# Substitutions in an antibody Fv directed at a helix-turn-helix protein

A surface that mixes leucines and prolines with exposed backbone and an arginine poses a double problem: a binder must cover the nonpolar groups without leaving buried polar ones unpaired. Here that surface is formed by loops and strands of a helix-turn-helix domain-containing protein from Pseudomonadota. All structures and outcomes below are computed from models of the binding interface, and none is measured.

Target: MKDDKTPAPLAYSPLDAARRLGVGRSTIYELIKSGDLEVSKLGQRTLIHADSCDRVLEKFRVKSSSRA

Starting Fv: VH: EVQLVESGGGLVQPGGSLRLSCAASGFTFSKYWMSWVRQAPGKGLEWVANINPRGSSTYYLDSLKGRFTISRDNAKNSLYLQMNSLRAEDTAVYYCARFDVPEFMGLDPWGQGTLVTVSS VL: DIQMTQSPSSLSASVGDRVTITCRASQGIIILLAWYQQKPGKAPKLLLYAADILQSGVPSRFSGSGSGTDFTLTISSLQPEDFATYYCQQVYSGSGTFGQGTKVEIK

This is the structural model for those sequences.
Amino acid sequence: MKDDKTPAPLAYSPLDAARRLGVGRSTIYELIKSGDLEVSKLGQRTLIHADSCDRVLEKFRVKSSSRA
Amino acid sequence: EVQLVESGGGLVQPGGSLRLSCAASGFTFSKYWMSWVRQAPGKGLEWVANINPRGSSTYYLDSLKGRFTISRDNAKNSLYLQMNSLRAEDTAVYYCARFDVPEFMGLDPWGQGTLVTVSS
Amino acid sequence: DIQMTQSPSSLSASVGDRVTITCRASQGIIILLAWYQQKPGKAPKLLLYAADILQSGVPSRFSGSGSGTDFTLTISSLQPEDFATYYCQQVYSGSGTFGQGTKVEIK
């Protein structure tokens, strides 16, 4: 196969967001509570907006770098 | 009420070009993703393209990349589909539809569609 | 792209029958699946989203279930106005692909 045609998701489950951000599930729920991760509640499920995950990744990289 | 009205369909020869428009009203157009979906006569729905609210991200059916371009003008509440190098298999009714990504509600509403016929 | 496969492609049923249509995604899409009804000469109409949430104005005889890759649309007691073609769509990625459709015909 020439290409893996897996398109980027618009949302993550909390588990998948934890894997993407390299953090535990408790940290994911803290980020939801703080508003750093944007979510939609669909029935009993919490879905984390993919673009907010990307913003969190960038925010933590920049803040970690600037503390030096 | 929320309305989407497509226009710009018609008869075109193979290899030709056509630009479809979709006029939106009754909602804040700039807050929503928009879709083009087509349906060949007697066939099923085929997703064509999506565009995010700012117009900064676009998505296409793989077989259409390079020939079709989705765009939007938020000041005019308008969505567009530029279709180049048209082929007979592009003959279809083309629908525009609103896509509410924060609610993940799928496509609602849909326009009435505009017919594109590609025939020599 | 994520492939969506519906089954069956068509079926014949009588008024009052329970009808079940399935949709399978080529990869996990959580619950980010929509169902549409289309009657001849009309634009599609959204029936359900998030696999099992009924769109406003849709009769309660329509229901949905599933998560991950396998999803089901059920019509509990088919009515004359339900003879139509039904489509699923994944809204998990930016490339929102459709299933091929299921035509429900009068027996």

Numbering is sequential along each chain, and Fv residues are marked heavy or light. At the start, heavy Trp33, Phe99, Val101 and Phe104 gather around target Leu10. Light CDR3 runs along target Pro7 to Leu10, while light CDR1 and CDR2 meet target Tyr12, Leu42, Arg45 and Leu47. Each variant is made from, and compared with, the best design so far, called the working design.

(1) Light p.Ser93Thr/p.Gly94Pro alters CDR3, where serine rests on target Pro7 and glycine grazes target Ala8 and Leu10. Predicted affinity rises, and both substitutions enter the working design. Light Thr93 keeps the serine's contact, while light Pro94 packs against target Pro7 and Leu10. The ring probably adds nonpolar surface and stiffens the loop, although its contribution is not isolated.

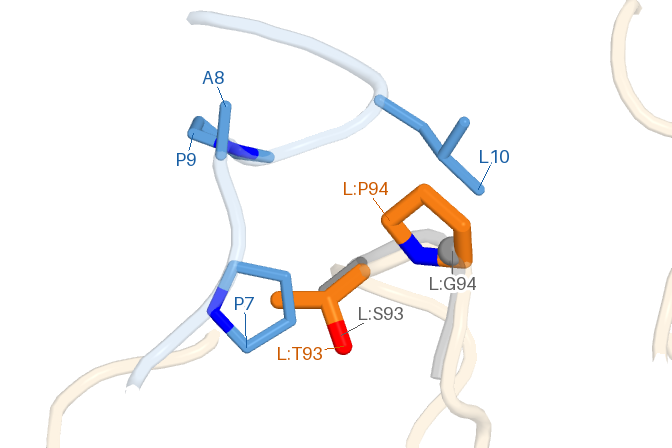
Light p.Ser93Thr/p.Gly94Pro beside target Pro7 to Leu10, with old side chains gray, new ones orange and target residues blue. Each close-up shows one of several predicted models, with close polar atoms joined by dashes; the text follows the consensus of the predictions, so the two can differ.

(2) Light p.Pro94Arg/p.Ser95Asn replaces that proline and a serine that only brushes target Pro7. The pair is computed to be unfavorable. Light Arg94 retains target Leu10 alone, and light Asn95 takes up Pro7. Elsewhere, heavy Trp33 leaves target Leu10, and light Ile31 and Ile53 leave target Leu42. A flexible, charged side chain may seat the Fv less well on this nonpolar stretch.

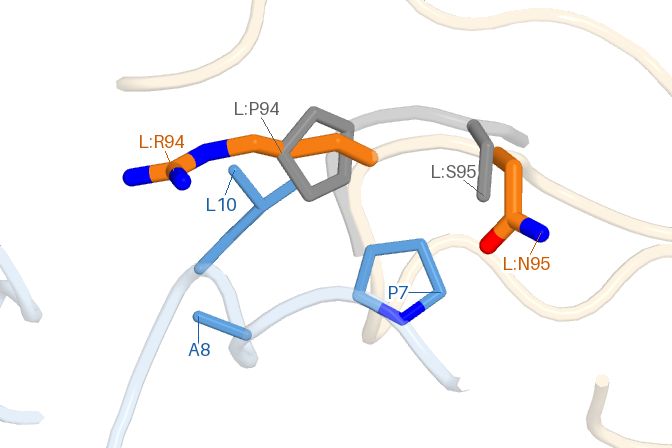
Light p.Pro94Arg/p.Ser95Asn with target Pro7, Ala8 and Leu10.

(3) Heavy p.Phe104Met is combined with light p.Pro94Ser. The CDR3 phenylalanine spans target Leu10, Ala11, Ser40, Leu42 and His49, and the proline covers target Pro7 and Leu10. Predicted affinity falls. Heavy Met104 merely grazes target Leu42, light Ser94 forms a backbone hydrogen bond with target Ala8, and heavy Met105 reaches target Leu10. These gains apparently do not repay the packing lost at the substituted sites.

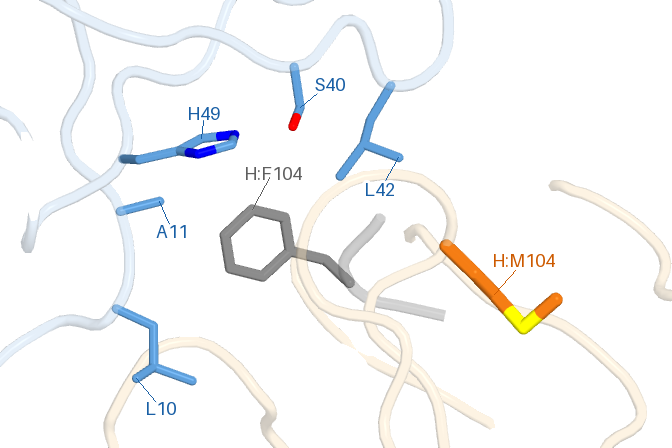
Heavy p.Phe104Met with target Leu10, Ala11, Ser40, Leu42 and His49.

(4) In light p.Ile31Leu/p.Tyr92Phe, the outgoing CDR1 isoleucine touches target Leu42 and Arg45. The CDR3 tyrosine lies on target Pro9 and hydrogen-bonds, backbone to backbone, with target Leu10. The variant is computed to be unfavorable. All these contacts survive, and light Asp1 and Ser95 gain others at target Thr6 and Pro7, respectively, so the contacts do not explain the decline.

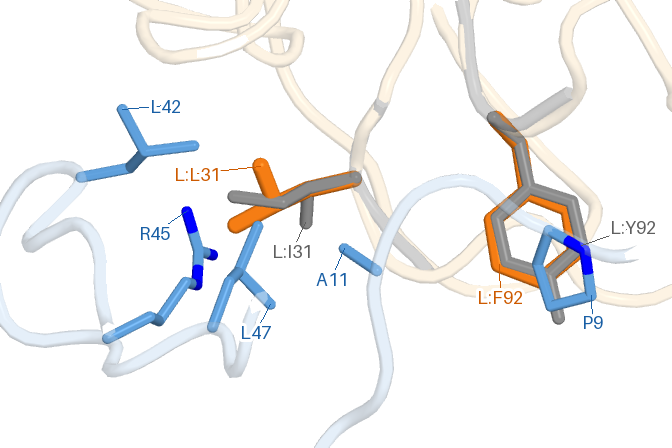
Light p.Ile31Leu/p.Tyr92Phe with target Pro9, Ala11, Leu42, Arg45 and Leu47.

(5) Light p.Ile31Val/p.Thr93Glu shortens the same isoleucine and replaces the threonine on target Pro7. The result is a fall in predicted affinity. Light Val31 keeps target Arg45 but loses Leu42, light Glu93 stays on target Pro7, and light Asp52 gains a salt bridge to target Arg45. Reduced leucine coverage, or a carboxylate against a nonpolar ring, may outweigh that bridge.

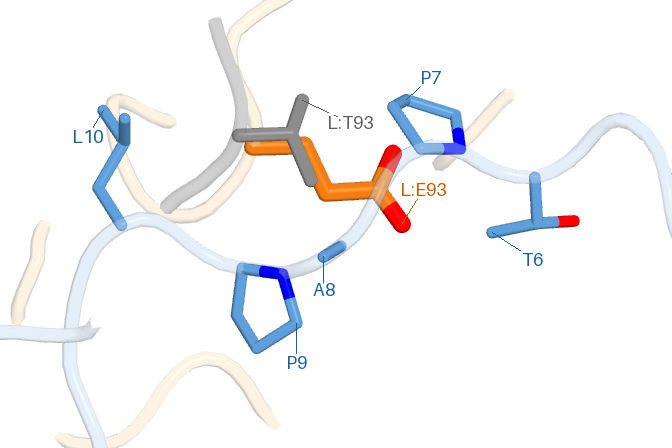
Light p.Thr93Glu with target Thr6 to Leu10.

(6) Heavy p.Val101Tyr and light p.Ser95Lys enlarge a CDR3 valine on target Leu10 and the serine at the edge of target Pro7. Predicted affinity is essentially unchanged, and the working design stands. Heavy Tyr101 packs against target Leu10 and hydrogen-bonds to its backbone, while light Lys95 lies on target Pro7. The cost of desolvating polar groups may cancel the added contacts.

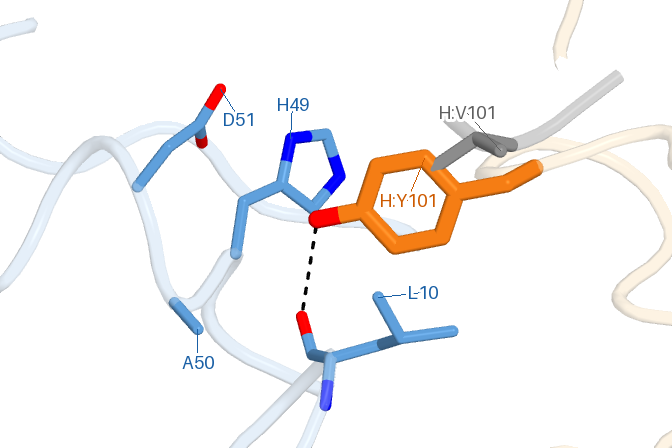
Heavy p.Val101Tyr with target Leu10, His49, Ala50 and Asp51.

(7) Light p.Ile29Val/p.Val91Ile changes a CDR1 residue with no persistent target contact and a CDR3 residue that skims target Leu10. The pair is computed to be favorable and is carried forward. Neither position gains a contact. However, light Ile31 now reaches target Leu47, and target Arg45 forms a hydrogen bond with the light Ala50 backbone and a salt bridge with light Asp52. The benefit is probably indirect, through repacking beneath the loops.

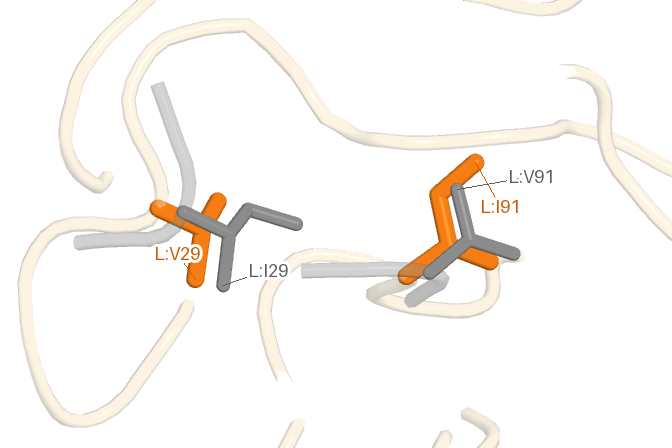
Light p.Ile29Val/p.Val91Ile, with no target residue near enough to be drawn.

(8) Light p.Asp52Phe/p.Tyr92Val replaces the CDR2 partner of target Arg45 and the ring on target Pro9. Predicted affinity falls sharply. Light Phe52 meets target Gly43, while light Val92 keeps the backbone bond but loses target Pro9. Target Arg45 exchanges its bond to light Ala50 for one to light Ser67, light Ile30 leaves target Ser13, and light Ile31 leaves target Leu47. Losing the charge pair and uncovering the proline may both contribute.

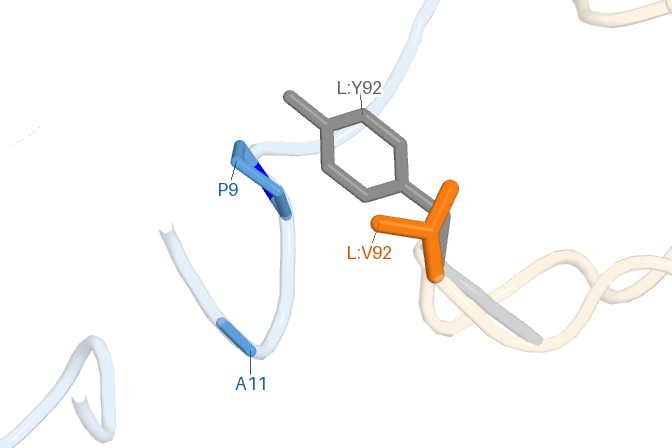
Light p.Tyr92Val with target Pro9 and Ala11.

(9) Heavy p.Pro102Lys/p.Met105Lys acts on CDR3, where the proline's backbone hydrogen-bonds to target Ser40 and the methionine has no lasting target contact. Predicted affinity rises, and the working design takes both lysines. The heavy Lys102 backbone now bonds to target His49 as well as Ser40, while heavy Lys105 makes no steady contact. Removing the proline ring plausibly frees the backbone to reach both partners, though either substitution could contribute.

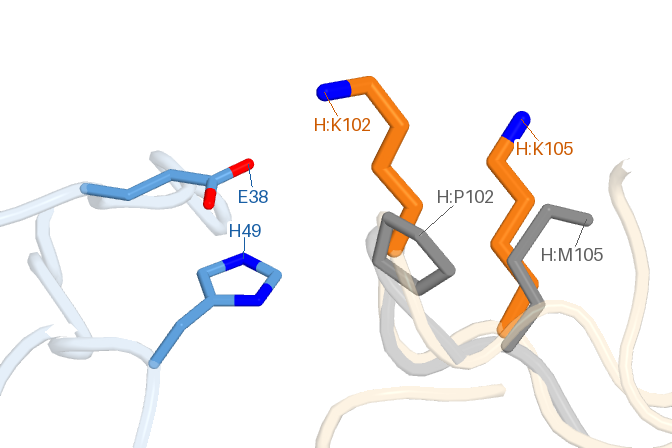
Heavy p.Pro102Lys/p.Met105Lys with target Glu38 and His49.

(10) Heavy p.Glu103Asn accompanies light p.Ile31Gly. The glutamate brushes target Ser40 and Leu42, whereas the isoleucine covers target Leu42, Arg45 and Leu47. This combination is computed to be unfavorable. Heavy Asn103 only grazes target Leu42 and light Gly31 only Arg45, although heavy Phe104 extends to target Leu47. Removing a branched side chain from the strand surface is the likelier cause.

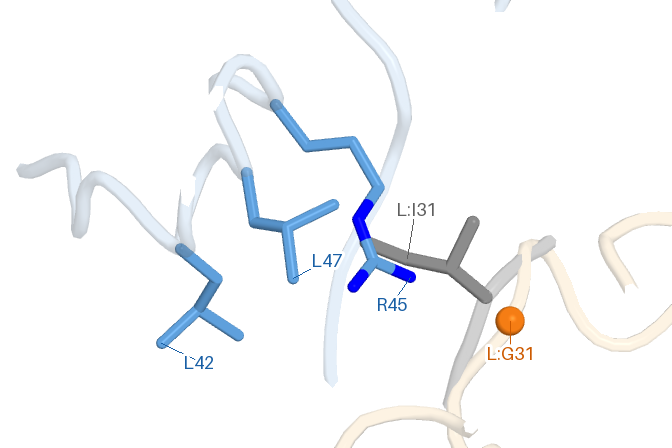
Light p.Ile31Gly with target Leu42, Arg45 and Leu47.

(11) Heavy p.Lys102Arg exchanges the residue bonded to target Ser40 and His49, and light p.Ile91Val restores valine at the margin of target Leu10. The pair is computed to be about neutral and is not retained. Heavy Arg102 keeps both backbone bonds and adds packing on target His49, while light Val91 remains marginal. Unless opposing effects cancel, neither side chain is critical.

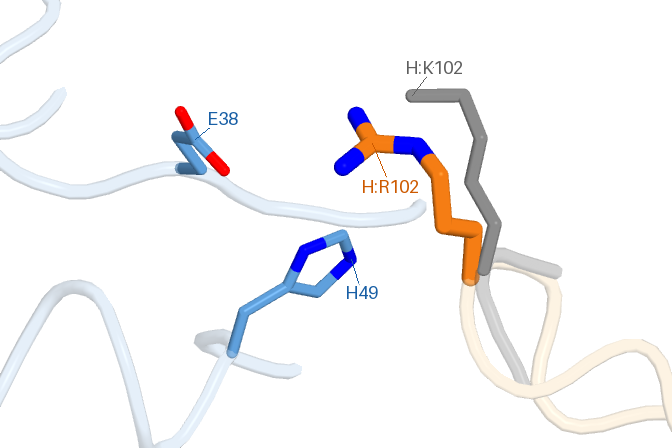
Heavy p.Lys102Arg with target Glu38 and His49.

(12) Heavy p.Phe104Trp and light p.Leu32Phe enlarge the ring between target Leu10 and Leu42 and the CDR1 leucine on target Leu47. The variant is computed to be strongly unfavorable. No reliable bound arrangement emerges, so new contacts cannot be assigned. Crowding by either larger side chain is a plausible cause.

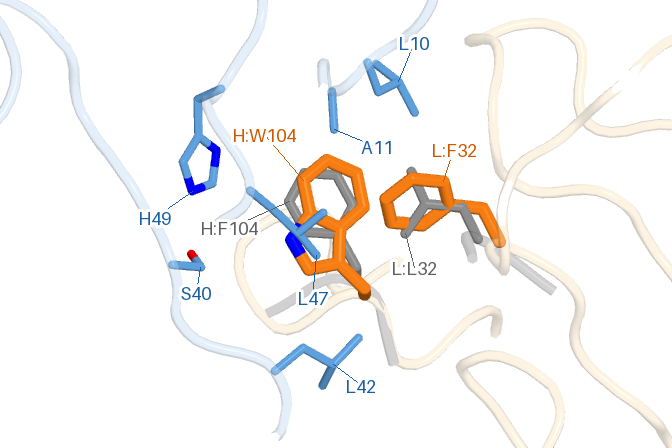
Heavy p.Phe104Trp and light p.Leu32Phe with target Leu10, Ala11, Ser40, Leu42, Leu47 and His49.

(13) Heavy p.Trp33Phe/p.Lys102Leu replaces a CDR1 tryptophan on target Leu10 and the lysine bonded to target Ser40 and His49. Predicted affinity holds roughly steady, and the working design is kept. Heavy Phe33 has only slight contact with target Leu10, but heavy Leu102 preserves both bonds. This suggests that heavy position 102 acts through its backbone and does not need a charge.

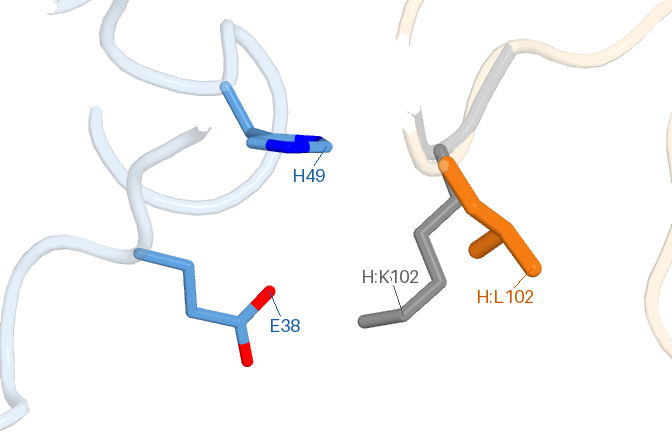
Heavy p.Lys102Leu with target Glu38 and His49.

(14) Heavy p.Phe104Thr with light p.Pro94Tyr alters two residues that share target Leu10, the former also reaching the target strands and the latter target Pro7. A large fall in predicted affinity follows. The modelled complex is too uncertain to describe. Threonine may leave a cavity, or tyrosine may fail to fit where proline sat.

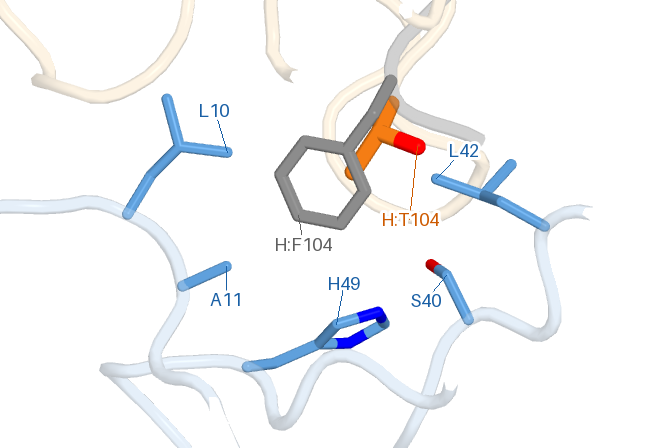
Heavy p.Phe104Thr with target Leu10, Ala11, Ser40, Leu42 and His49.

(15) Light p.Tyr92Leu/p.Ser95Pro replaces the tyrosine on target Pro9 and the serine, which by now packs against target Pro7. The change is computed to be unfavorable. Light Leu92 keeps the tyrosine's contacts and adds target Ala11. Light Pro95 scarcely reaches target Pro7, which gains light Thr93 but loses light Pro94, and light Ile31 leaves target Leu47. Consecutive prolines may distort the loop, although the leucine could also be responsible.

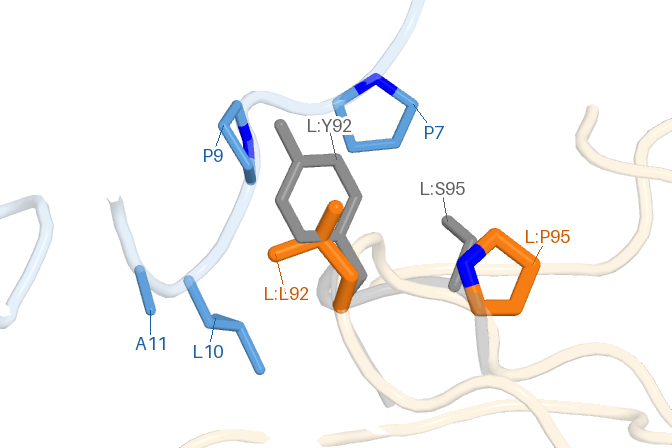
Light p.Tyr92Leu/p.Ser95Pro with target Pro7, Pro9, Leu10 and Ala11.

(16) Heavy p.Glu103Leu and light p.Ile30Leu change the glutamate bordering target Ser40 and Leu42 and a CDR1 isoleucine on target Tyr12 and Leu47. Predicted affinity shows no clear change, and neither substitution is kept. Heavy Leu103 stays peripheral, while light Leu30 holds target Tyr12 alone. Light Ile31 and Leu32 probably cover target Leu47 adequately.

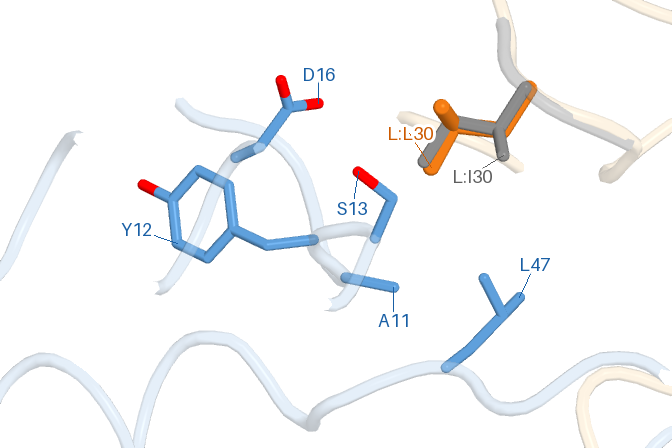
Light p.Ile30Leu with target Ala11, Tyr12, Ser13, Asp16 and Leu47.

(17) Heavy p.Glu103Asp shortens the same bordering glutamate, again with light p.Ile30Leu at target Tyr12 and Leu47. This pair is computed to be about neutral and is set aside. The contacts match those of variant 16. Since leucine and aspartate behave alike on the same background, heavy position 103 appears to contribute little.

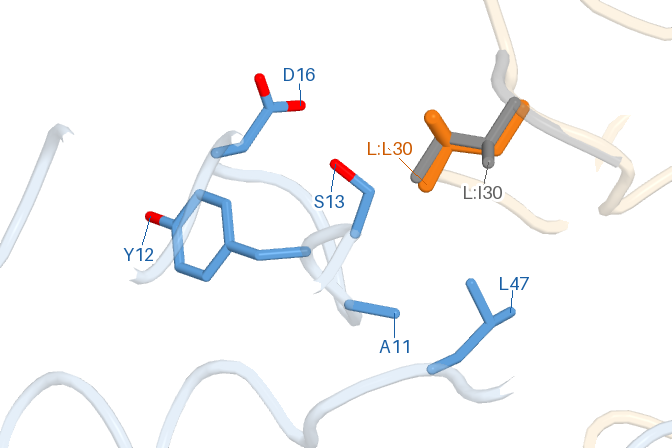
Light p.Ile30Leu with target Ala11, Tyr12, Ser13, Asp16 and Leu47.

(18) Heavy p.Glu103Arg/p.Phe104Leu reverses that peripheral charge and replaces the ring spanning target Leu10, Ala11, Ser40, Leu42 and His49. Predicted affinity stays about level, leaving the working design in place. Heavy Arg103 remains marginal. Heavy Leu104 keeps target Ala11, Ser40 and Leu42 and gains Leu47, but gives up Leu10 and His49, while light Ser95 loses its packing on target Pro7. A compact, branched hydrophobe apparently can stand in for the ring.

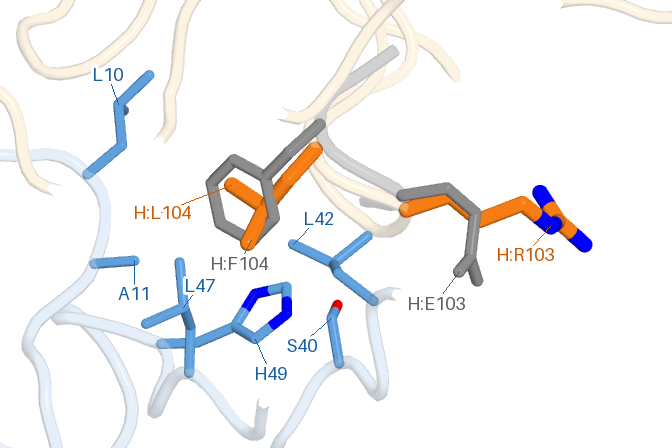
Heavy p.Glu103Arg/p.Phe104Leu with target Leu10, Ala11, Ser40, Leu42, Leu47 and His49.

The best design overall is variant 9, which carries heavy p.Pro102Lys/p.Met105Lys and light p.Ile29Val/p.Val91Ile/p.Ser93Thr/p.Gly94Pro. Its predicted affinity is far above that of the starting Fv, and its interface is modelled with confidence.

Final Fv: VH: EVQLVESGGGLVQPGGSLRLSCAASGFTFSKYWMSWVRQAPGKGLEWVANINPRGSSTYYLDSLKGRFTISRDNAKNSLYLQMNSLRAEDTAVYYCARFDVKEFKGLDPWGQGTLVTVSS VL: DIQMTQSPSSLSASVGDRVTITCRASQGVIILLAWYQQKPGKAPKLLLYAADILQSGVPSRFSGSGSGTDFTLTISSLQPEDFATYYCQQIYTPSGTFGQGTKVEIK

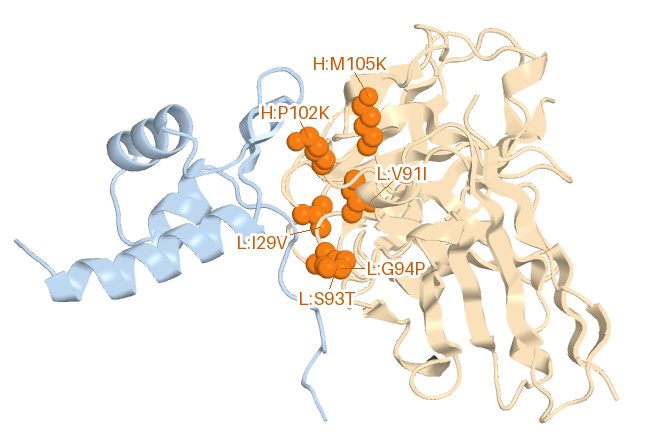
The final complex, with the target pale blue, the Fv pale orange and side chains that differ from the start as orange spheres.

The predictions favor close nonpolar coverage of this target, secured by backbone hydrogen bonds. Target Pro7, Pro9 and Leu10 are best served by light Pro94 and Tyr92, the latter also bonding to the Leu10 backbone, with heavy Trp33, Phe99 and Val101 completing the cover. The strand surface at target Leu42 and Leu47 suits branched aliphatic residues, notably light Ile31 and Leu32, together with phenylalanine or leucine at heavy 104. Heavy 102 should present its backbone to target Ser40 and His49, as lysine, arginine and leucine all do, while heavy 103 tolerates varied chemistry. Light Asp52 is a reasonable neighbor for target Arg45, although their salt bridge is not a steady feature of the final model.

Because substitutions came in pairs, the cautions are inferences. The predictions disfavor trimming or reshaping light Ile31, replacing light Tyr92 or Pro94, and placing methionine, threonine or tryptophan at heavy 104. They also argue against bulky aromatics at light 32 and 52, and against giving up nonpolar packing for an extra polar contact.